# Side-chain changes in a helical minibinder against a Cytophaga 8-oxo-dGTP diphosphatase

The surface that the binder covers on the Cytophaga 8-oxo-dGTP diphosphatase consists mainly of β-strands and their neighboring loops. It mixes charged and polar side chains with aromatic and aliphatic ones, and two helices of the 82-residue binder lie against it. All structures here are computer models, and every effect on binding is predicted from them rather than measured.

Target sequence: MTDLPTIAVVCAVIKQQDSYFIAQRSAKMKMPLKWEFPGGKVEKGETNAQAIMREMKEEFDVNVEVIQEHPFYLHQYPNFILQLSPMEVEITSGKLTLKEHANYRWVAVKDLFTYDFSEGDVNIVKALNKRDKALNQ

Starting binder sequence: SELEMLEELEKLANDFIKAVNDIRKEAKAIYEKAKKESKDPAYVKAIEEAFLDKLNEPTTIGVVFLNKVKRERRKVEAKLAQ

Backbone model:
């Protein structure tokens, strides 16, 4: 029996008022043109916080502060298991630049389901909708 | 005081972000009506998407400014607590 490798990935959850930052993968990336909470692989020797700060600088040329790390989600792809750790962050400085992604949007939580997210990120969309419904009561 | 200034700037930044969000909401209503009445709803949708893209940068500028002000306020509050 062969176990699938697990790949540790972090992603950025950035909330402002009732809206979240999402980014569209380029046509050149795997899962092209899908929407995501942007991030990347945790490299050897990095903490999750270090990884998300590095990825946001590399992908958008911005600095972020980590506010909270959320429990990870597991999602099985054919050749690996994605371990996705959502990192709630704030953009603190820099001029946001699309260095790798095709686009970005600030999207109200109620409208997130209208976007074509990568499968691994769907659980995050569900969790944010549930959390924000509770806050609106 | 410096703290009062930072609190006022924080409020202005939040008001700016809310205004952009309100424009997005109002524009959506305009585009939904136009799509219903249009002989070319794909054209209306293309215009809507282009407008949504234009609202990204103002929102992001406001967010970055707000977070910078919040960080400076925390620094001033920490100094006053010493």

Each round modifies the parent sequence, meaning the best design so far, and is compared with it. Changed residues always belong to the binder.

## 1. Positions 14, 21, 63 and 66

This round puts phenylalanine in place of both Asn14 and Asn21, alanine in place of Val63 and glutamate in place of Leu66. The predicted effect on binding is essentially nil, and the parent sequence stays.

On the first helix, Phe14 keeps a backbone hydrogen bond to target Gln17 and adds packing, while Phe21 trades its hydrogen bond to that residue for packing on target Gln17 and Ser19. On the second helix, Ala63 no longer reaches target Trp106, and position 66 still only grazes target Gln16. Binder Arg24 gains a hydrogen bond to the Trp106 backbone. Gains and losses may cancel.

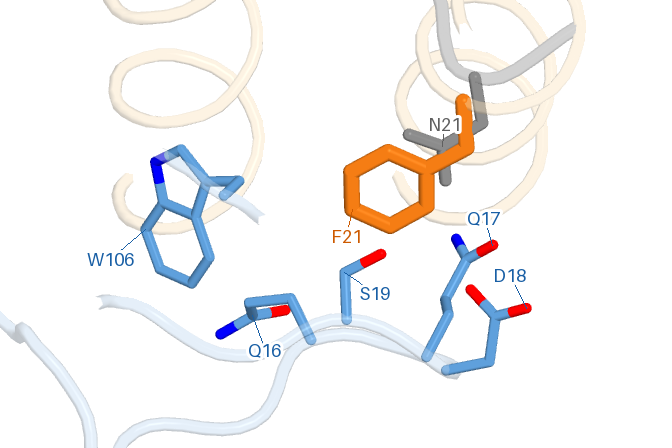
Phenylalanine in place of Asn21 near target Gln17 and Ser19, with the old side chain gray, the new one orange and target residues blue. Only one of the repeated predictions is pictured each time, with dashes for its possible hydrogen bonds; the text follows the consensus of the predictions, so the two can differ.

## 2. Positions 1, 23, 56 and 61

With glycine in place of Ser1, lysine in place of Ile23, aspartate in place of Asn56 and glutamate in place of Ile61, the complex is predicted to form far more readily. This variant becomes the parent sequence.

Positions 1 and 23 make no lasting target contact before or after. On the second helix, Asn56 engages only target Tyr104. Asp56 gives up one hydrogen bond there but packs along target Tyr104, Arg105 and Trp106, forms a salt bridge with Arg105 and hydrogen-bonds to the Trp106 backbone. Glu61 pairs with target Lys95, where isoleucine has no steady partner.

Elsewhere, binder Arg24 engages target Trp106, binder Lys25 pairs with target Asp18, and binder Asp53 loses its hydrogen bond to target Asn103. Acids facing basic residues plausibly explain the gain, although no single change can be credited.

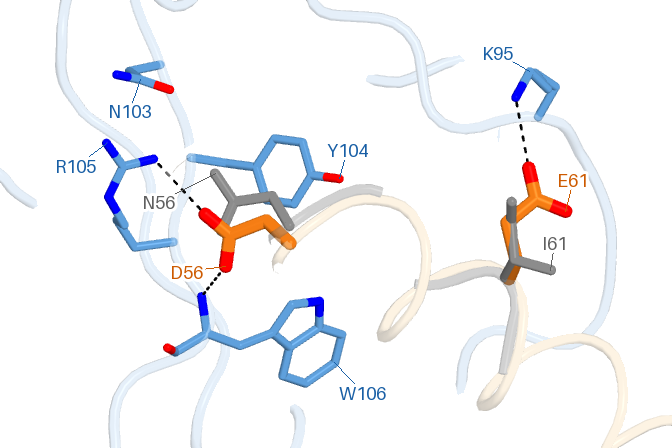
Aspartate in place of Asn56 and glutamate in place of Ile61, with target Lys95, Tyr104, Arg105 and Trp106.

## 3. Position 59

With lysine in place of Thr59, affinity probably sinks far below that of the parent sequence, and the change is dropped.

Thr59, on the second helix, nestles against target Gln16 and Trp106. The variant has no reliable modelled placement, which suggests that a long, charged side chain fits poorly in this space.

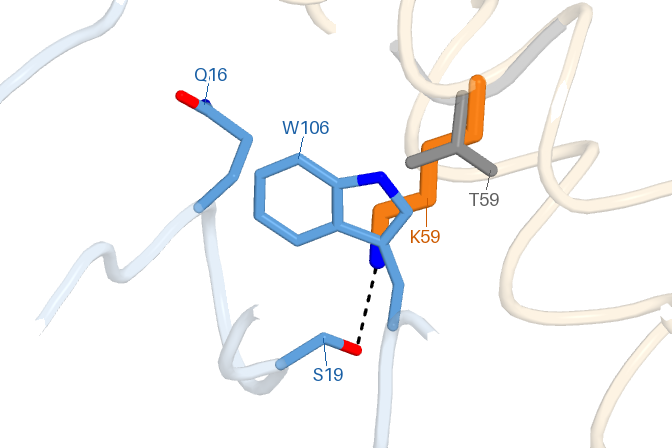
Lysine in place of Thr59, with target Gln16, Ser19 and Trp106.

## 4. Positions 17, 56, 70 and 71

The variant carries leucine in place of Ile17, lysine in place of Asp56, and glutamine in place of both Lys70 and Arg71. Its computed affinity is seemingly much lower, so the parent sequence stands.

No dependable binding arrangement emerges. Lys56 would put a positive charge beside target Arg105, and Gln70 cannot keep the salt bridge to target Glu90. Packing of Ile17 on target Gln17 may also suffer, while Arg71 has only a glancing contact with target Thr92 to lose. The individual effects cannot be separated.

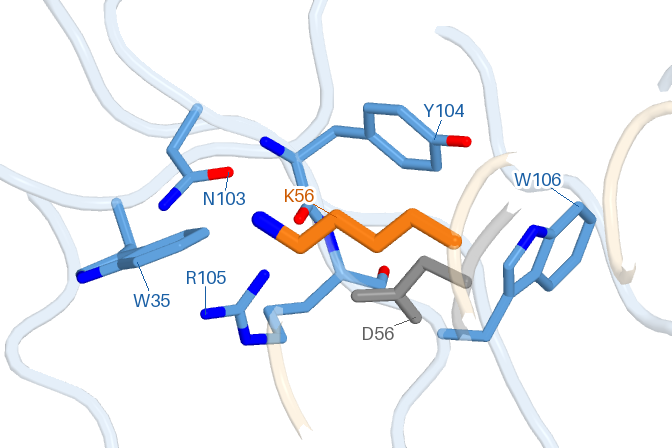
Lysine in place of Asp56, overlaid on the parent's pose beside target Tyr104, Arg105 and Trp106.

## 5. Positions 25, 67, 70 and 74

Once glutamine is put in place of Lys25, glutamate in place of Asn67, aspartate in place of Lys70 and leucine in place of Arg74, the predicted interaction is severely undermined. None of these changes is kept.

The variant's position on the target is uncertain. The changes remove the lysines that pair with target Asp18 and Glu90, and bring two acids close to Glu90, so repulsion is a likely contributor. Arg74 only brushes target Glu65 in the parent.

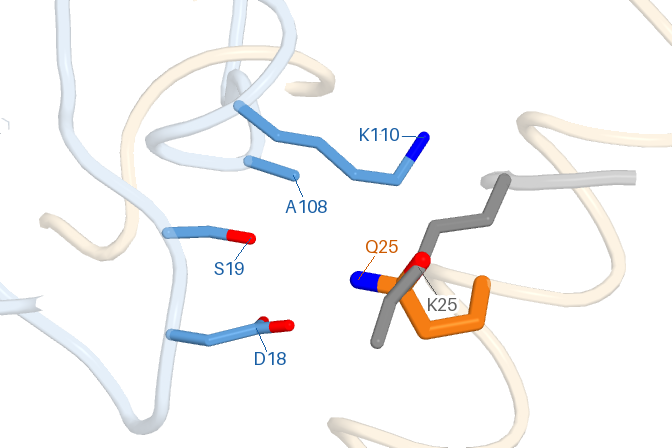
Glutamine in place of Lys25, overlaid on the parent's pose near target Asp18, Ala108 and Lys110.

## 6. Position 62

Alanine in place of Gly62 improves predicted binding and is carried forward.

Neither residue makes a steady target contact, so the contacts do not explain the gain. Alanine favors helices more than glycine does, and it may steady the second helix amid its interface residues.

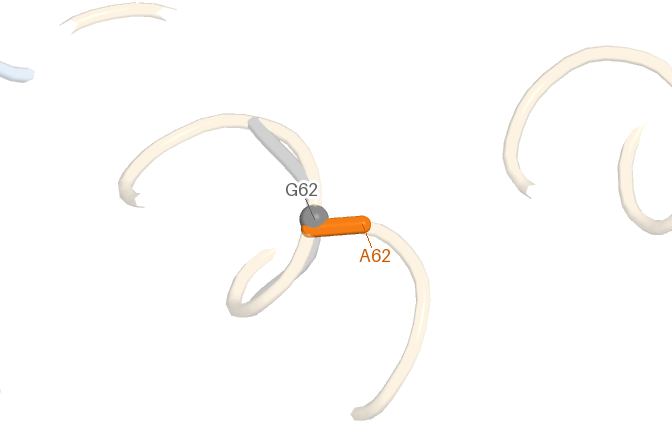
Alanine in place of Gly62, with no target residue close enough to be drawn.

## 7. Position 17

With glutamine in place of Ile17, the complex is expected to form far less readily, and isoleucine is retained.

Binder Ile17 rests on target Gln17 from the first helix, whereas the variant cannot be placed with confidence. Both nonpolar character and shape may matter, although leucine here is tested only alongside other changes, in round 4.

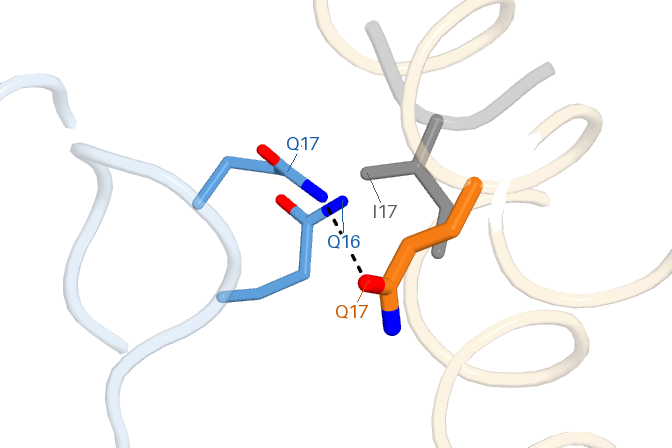
Glutamine in place of binder Ile17, with target Gln16 and Gln17.

## 8. Position 56

With glycine in place of Asp56, affinity probably falls well below the parent's, and the change is discarded.

In the current parent, Asp56 packs along target Tyr104, Arg105 and Trp106 and hydrogen-bonds to the Trp106 backbone. Glycine removes the side chain and may loosen the helix, and the model finds no convincing complex.

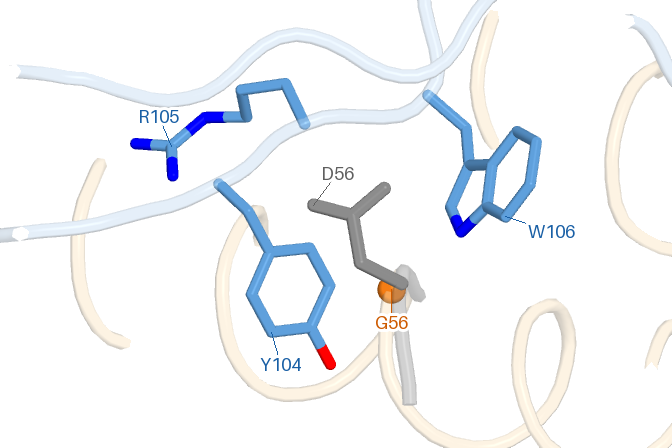
Glycine in place of Asp56, with target Tyr104, Arg105 and Trp106.

## 9. Position 14

Phenylalanine in place of Asn14 seemingly gives a much lower predicted affinity, so asparagine stays.

The backbone hydrogen bond to target Gln17 persists, the ring adds packing there, and binder Val64 gains contact with target Ser93. These contacts do not account for the loss. The same change is part of the neutral round 1, where companion changes or the different parent may mask its cost.

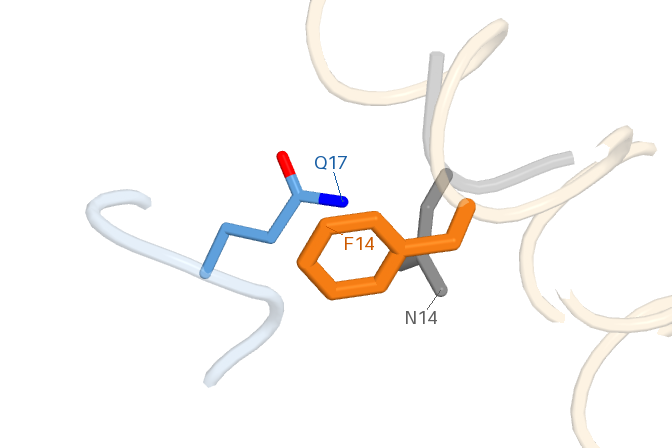
Phenylalanine in place of Asn14, beside target Gln17.

## 10. Position 25

Once glutamine is put in place of Lys25, the modelled interaction is weakened, and the parent sequence is kept.

Lys25, on the first helix, forms a salt bridge with target Asp18 and packs on target Ala108 and Lys110. Glutamine instead hydrogen-bonds to Asp18 and Lys110. These neutral bonds apparently do not make up for the charge pair and packing.

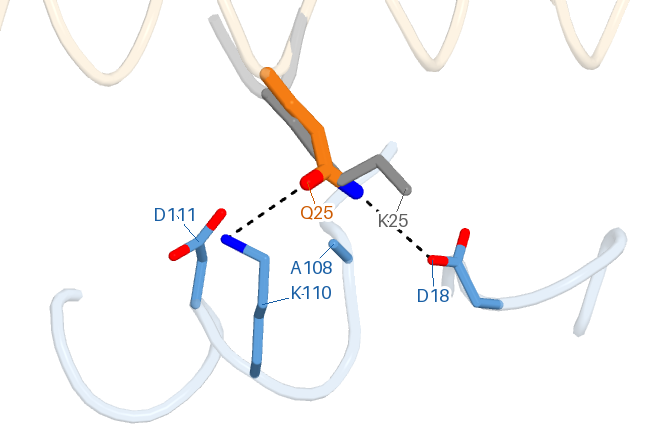
Glutamine in place of Lys25, with target Asp18, Ala108 and Lys110.

## 11. Position 56

Threonine in place of Asp56 sharply reduces predicted binding and is not adopted.

No trustworthy placement is found. Threonine is small and polar, but it is uncharged and branches next to the backbone, so it probably cannot reproduce aspartate's fit along target Tyr104, Arg105 and Trp106.

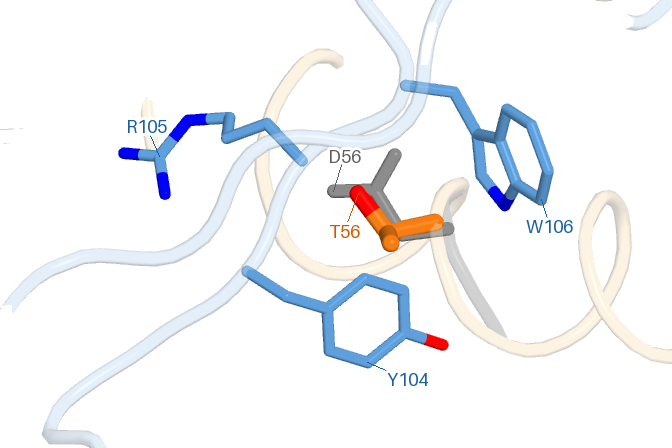
Threonine in place of Asp56, overlaid on the parent's pose beside target Tyr104, Arg105 and Trp106.

## 12. Position 67

With glutamate in place of Asn67, the complex is predicted to form much less readily, leaving the parent unchanged.

Asn67, on the second helix, lies against target Glu90 and hydrogen-bonds to the backbone of target Ile91. The variant's binding mode is unresolved. A carboxylate cannot donate a hydrogen bond as an amide does, and would likely repel Glu90. This change alone could account for the loss in round 5.

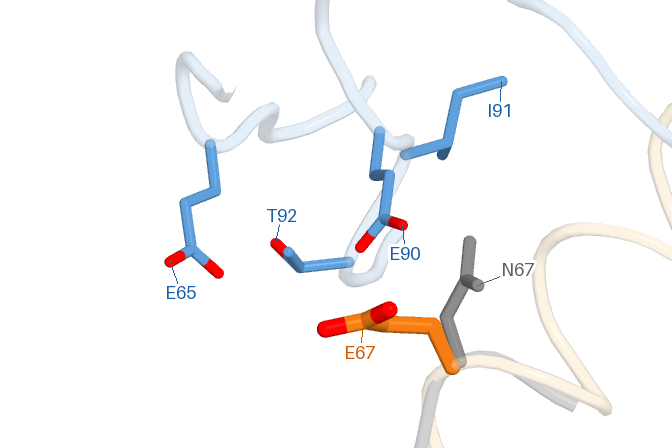
Glutamate in place of Asn67, overlaid on the parent's pose near target Glu90, Ile91 and Thr92.

## 13. Position 63

With isoleucine in place of Val63, affinity probably drops far below the parent's, and valine remains.

Valine packs on target Gln16, and isoleucine also reaches target Trp106, so no lost contact explains the result. The extra carbon may crowd the site, which would fit the apparent tolerance of alanine among the changes of round 1.

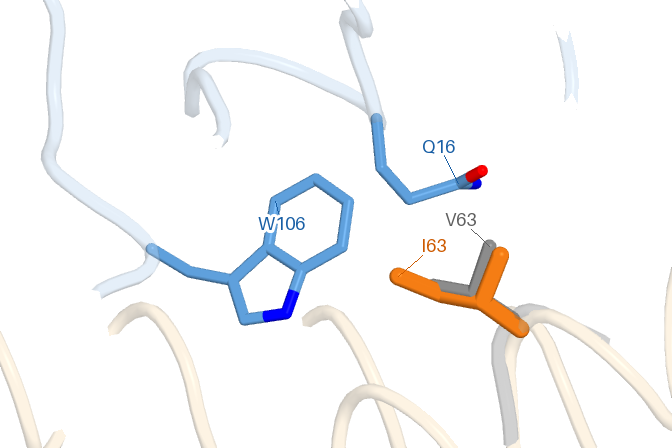
Isoleucine in place of Val63, with target Gln16 and Trp106.

## 14. Position 56

Isoleucine in place of Asp56 seemingly leaves the computed affinity far lower, and the change is set aside.

The model cannot settle on a bound arrangement. Isoleucine offers no side-chain hydrogen bond to the backbone of target Trp106 and no charge to complement target Arg105. Nonpolar bulk appears to be a poor substitute.

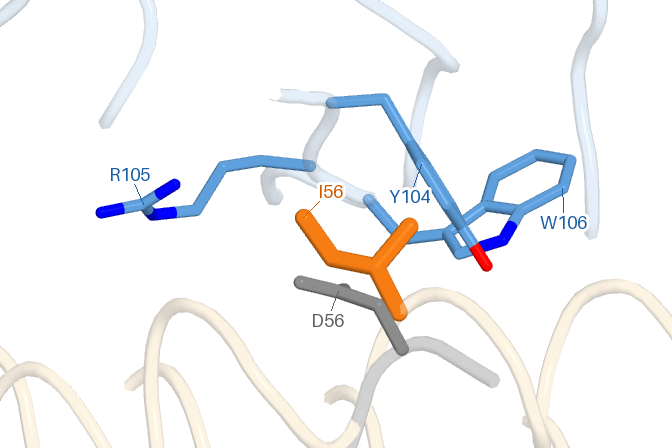
Isoleucine in place of Asp56, overlaid on the parent's pose beside target Tyr104, Arg105 and Trp106.

## 15. Position 60

Once leucine is put in place of Thr60, the predicted interaction is greatly weakened, so threonine is kept.

From the second helix, Thr60 packs on target Leu96 and hydrogen-bonds to target Tyr104 and Trp106. The variant yields no credible complex, presumably because leucine is larger and lacks the hydroxyl that these aromatic neighbors engage.

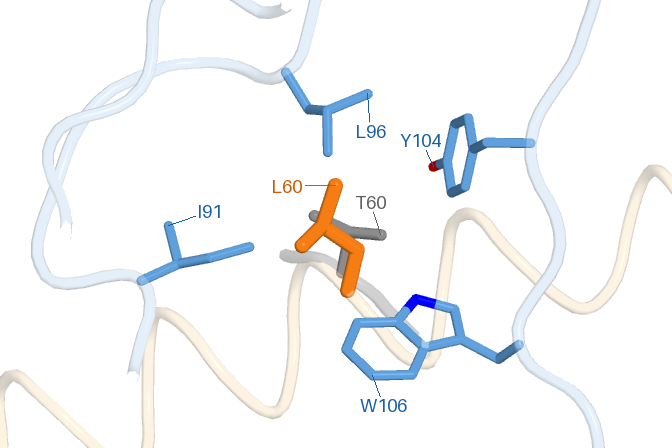
Leucine in place of Thr60, overlaid on the parent's pose among target Ile91, Leu96, Tyr104 and Trp106.

## 16. Position 48

Tyrosine in place of Glu48 improves predicted binding, and the variant becomes the parent sequence.

Glu48, on the second helix, forms a salt bridge with target Arg105, whereas tyrosine has no steady target contact. Binder Leu52 now packs on Arg105, and binder Lys28 pairs with target Asp111. Meanwhile, binder Arg24 loses packing on target Trp106, as does binder Lys25 on target Ala108 and Lys110. The benefit appears indirect, perhaps through a resettling of Arg105.

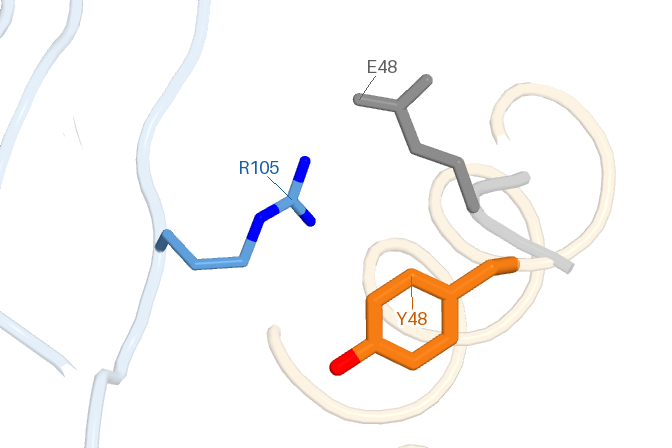
Tyrosine in place of Glu48, with target Arg105.

## 17. Positions 25, 56, 59 and 67

With leucine in place of Lys25, glycine in place of Asp56, tyrosine in place of Thr59 and aspartate in place of Asn67, the complex is expected to form far less readily. The parent sequence is retained.

No well-defined placement results. The salt bridges to target Asp18 and Arg105 are removed, a large ring enters the space by target Gln16 and Trp106, and an acid faces target Glu90. Gly56 alone is very costly in round 8, so the others' shares are unknown.

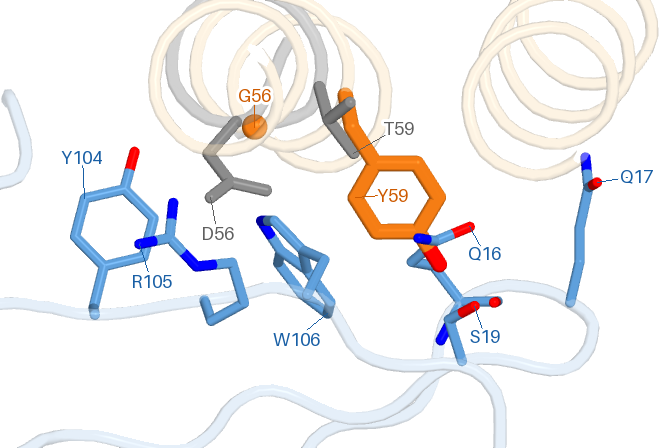
Glycine in place of Asp56 and tyrosine in place of Thr59, overlaid on the parent's pose near target Gln16, Arg105 and Trp106.

## 18. Position 52

With tyrosine in place of Leu52, affinity probably slips below the parent's, and leucine stays.

Tyrosine keeps this second-helix position packed on target Arg105 and adds a hydrogen bond to the backbone of target Trp106. However, binder Asp56 loses its salt bridge with Arg105, suggesting that the ring disturbs a more valuable interaction nearby.

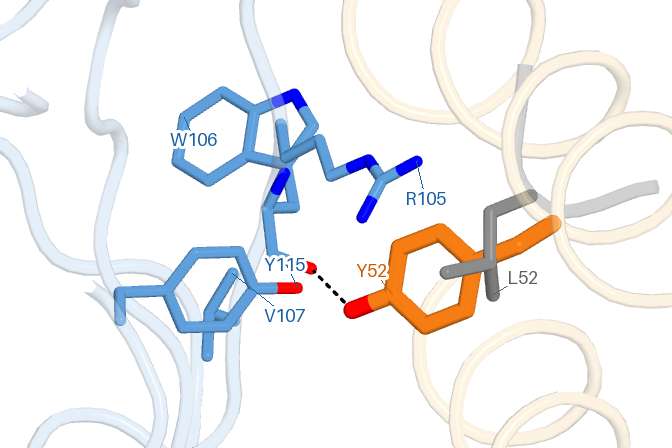
Tyrosine in place of Leu52, with target Arg105, Trp106, Val107 and Tyr115.

## 19. Positions 18, 52, 56 and 71

The variant has serine in place of Lys18, aspartate in place of Leu52, glutamine in place of Asp56 and threonine in place of Arg71. Its predicted affinity is seemingly much lower, and it is not carried forward.

Ser18 turns a marginal contact with target Gln17 into a hydrogen bond, while binder Asn21 loses its own bond to that residue. Asp52 exchanges packing on target Arg105 for a salt bridge. Gln56 still bonds to the backbone of target Trp106, but loses the Arg105 salt bridge, the backbone bond to target Tyr104 and packing on Trp106. Thr71 no longer reaches target Thr92. Moving the acid to position 52 apparently does not compensate for these combined losses.

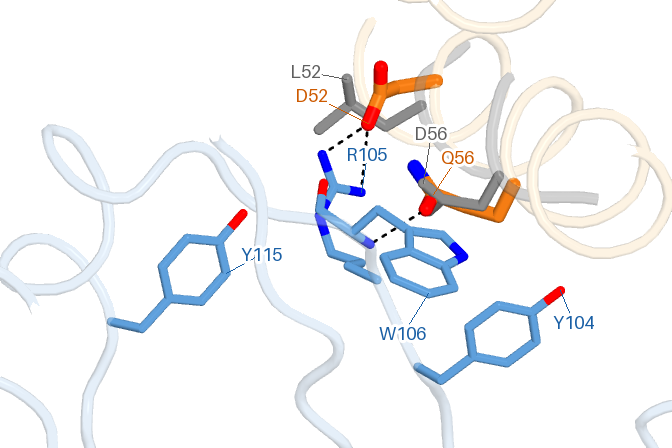
Glutamine in place of Asp56 and aspartate in place of Leu52, with target Tyr104, Arg105, Trp106 and Tyr115.

## The resulting design

The best design overall comes from round 16 and carries Gly1, Lys23, Tyr48, Asp56, Glu61 and Ala62. It is predicted to bind far better than the starting design, with a confidently modelled interface.

Final binder sequence: GELEMLEELEKLANDFIKAVNDKRKEAKAIYEKAKKESKDPAYVKAIYEAFLDKLDEPTTEAVVFLNKVKRERRKVEAKLAQ

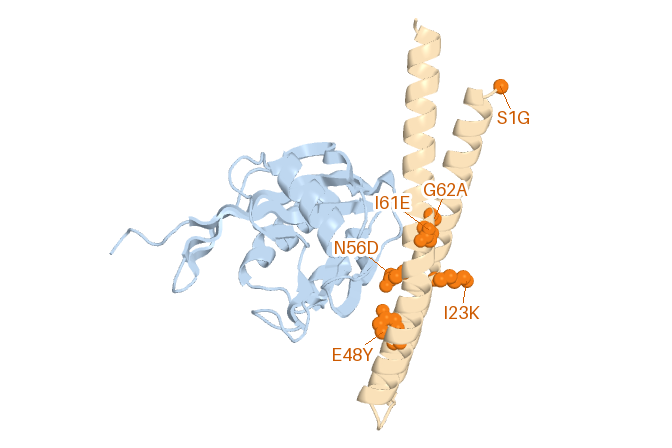
The whole final complex, with the target pale blue, the binder pale orange and side chains that differ from the start as orange spheres.

## What the target wants from a binder

The predictions favor short, closely fitted side chains along the target strand bearing Tyr104, Arg105 and Trp106. Binder position 56 is best served by aspartate, which combines hydrogen bonding, packing and a complementary charge. Binder Thr59 and Val63 fit against target Gln16 and Trp106, while binder Thr60 supplies a hydroxyl to Tyr104 and Trp106. Binder Leu52 covers Arg105.

Around this center, the favored design matches charges: binder Asp53 with target Arg105, binder Glu57 and Glu61 with target Lys95, and binder Lys25, Lys28 and Lys70 with target Asp18, Asp111 and Glu90, respectively. Of these binder residues, only Lys25 is tested alone. A neutral amide suits binder position 67, beside target Glu90 and the Ile91 backbone, and binder Asn14, Ile17 and Asn21 hold target Gln17. Alanine at binder position 62 and tyrosine at 48 help without steady target contact.

The predictions argue against replacing binder Asp56, placing acids near target Glu90, making binder position 17 polar or removing the charge at 25. They also disfavor larger side chains at binder positions 14, 52, 59, 60 and 63, even where the added bulk makes new contacts.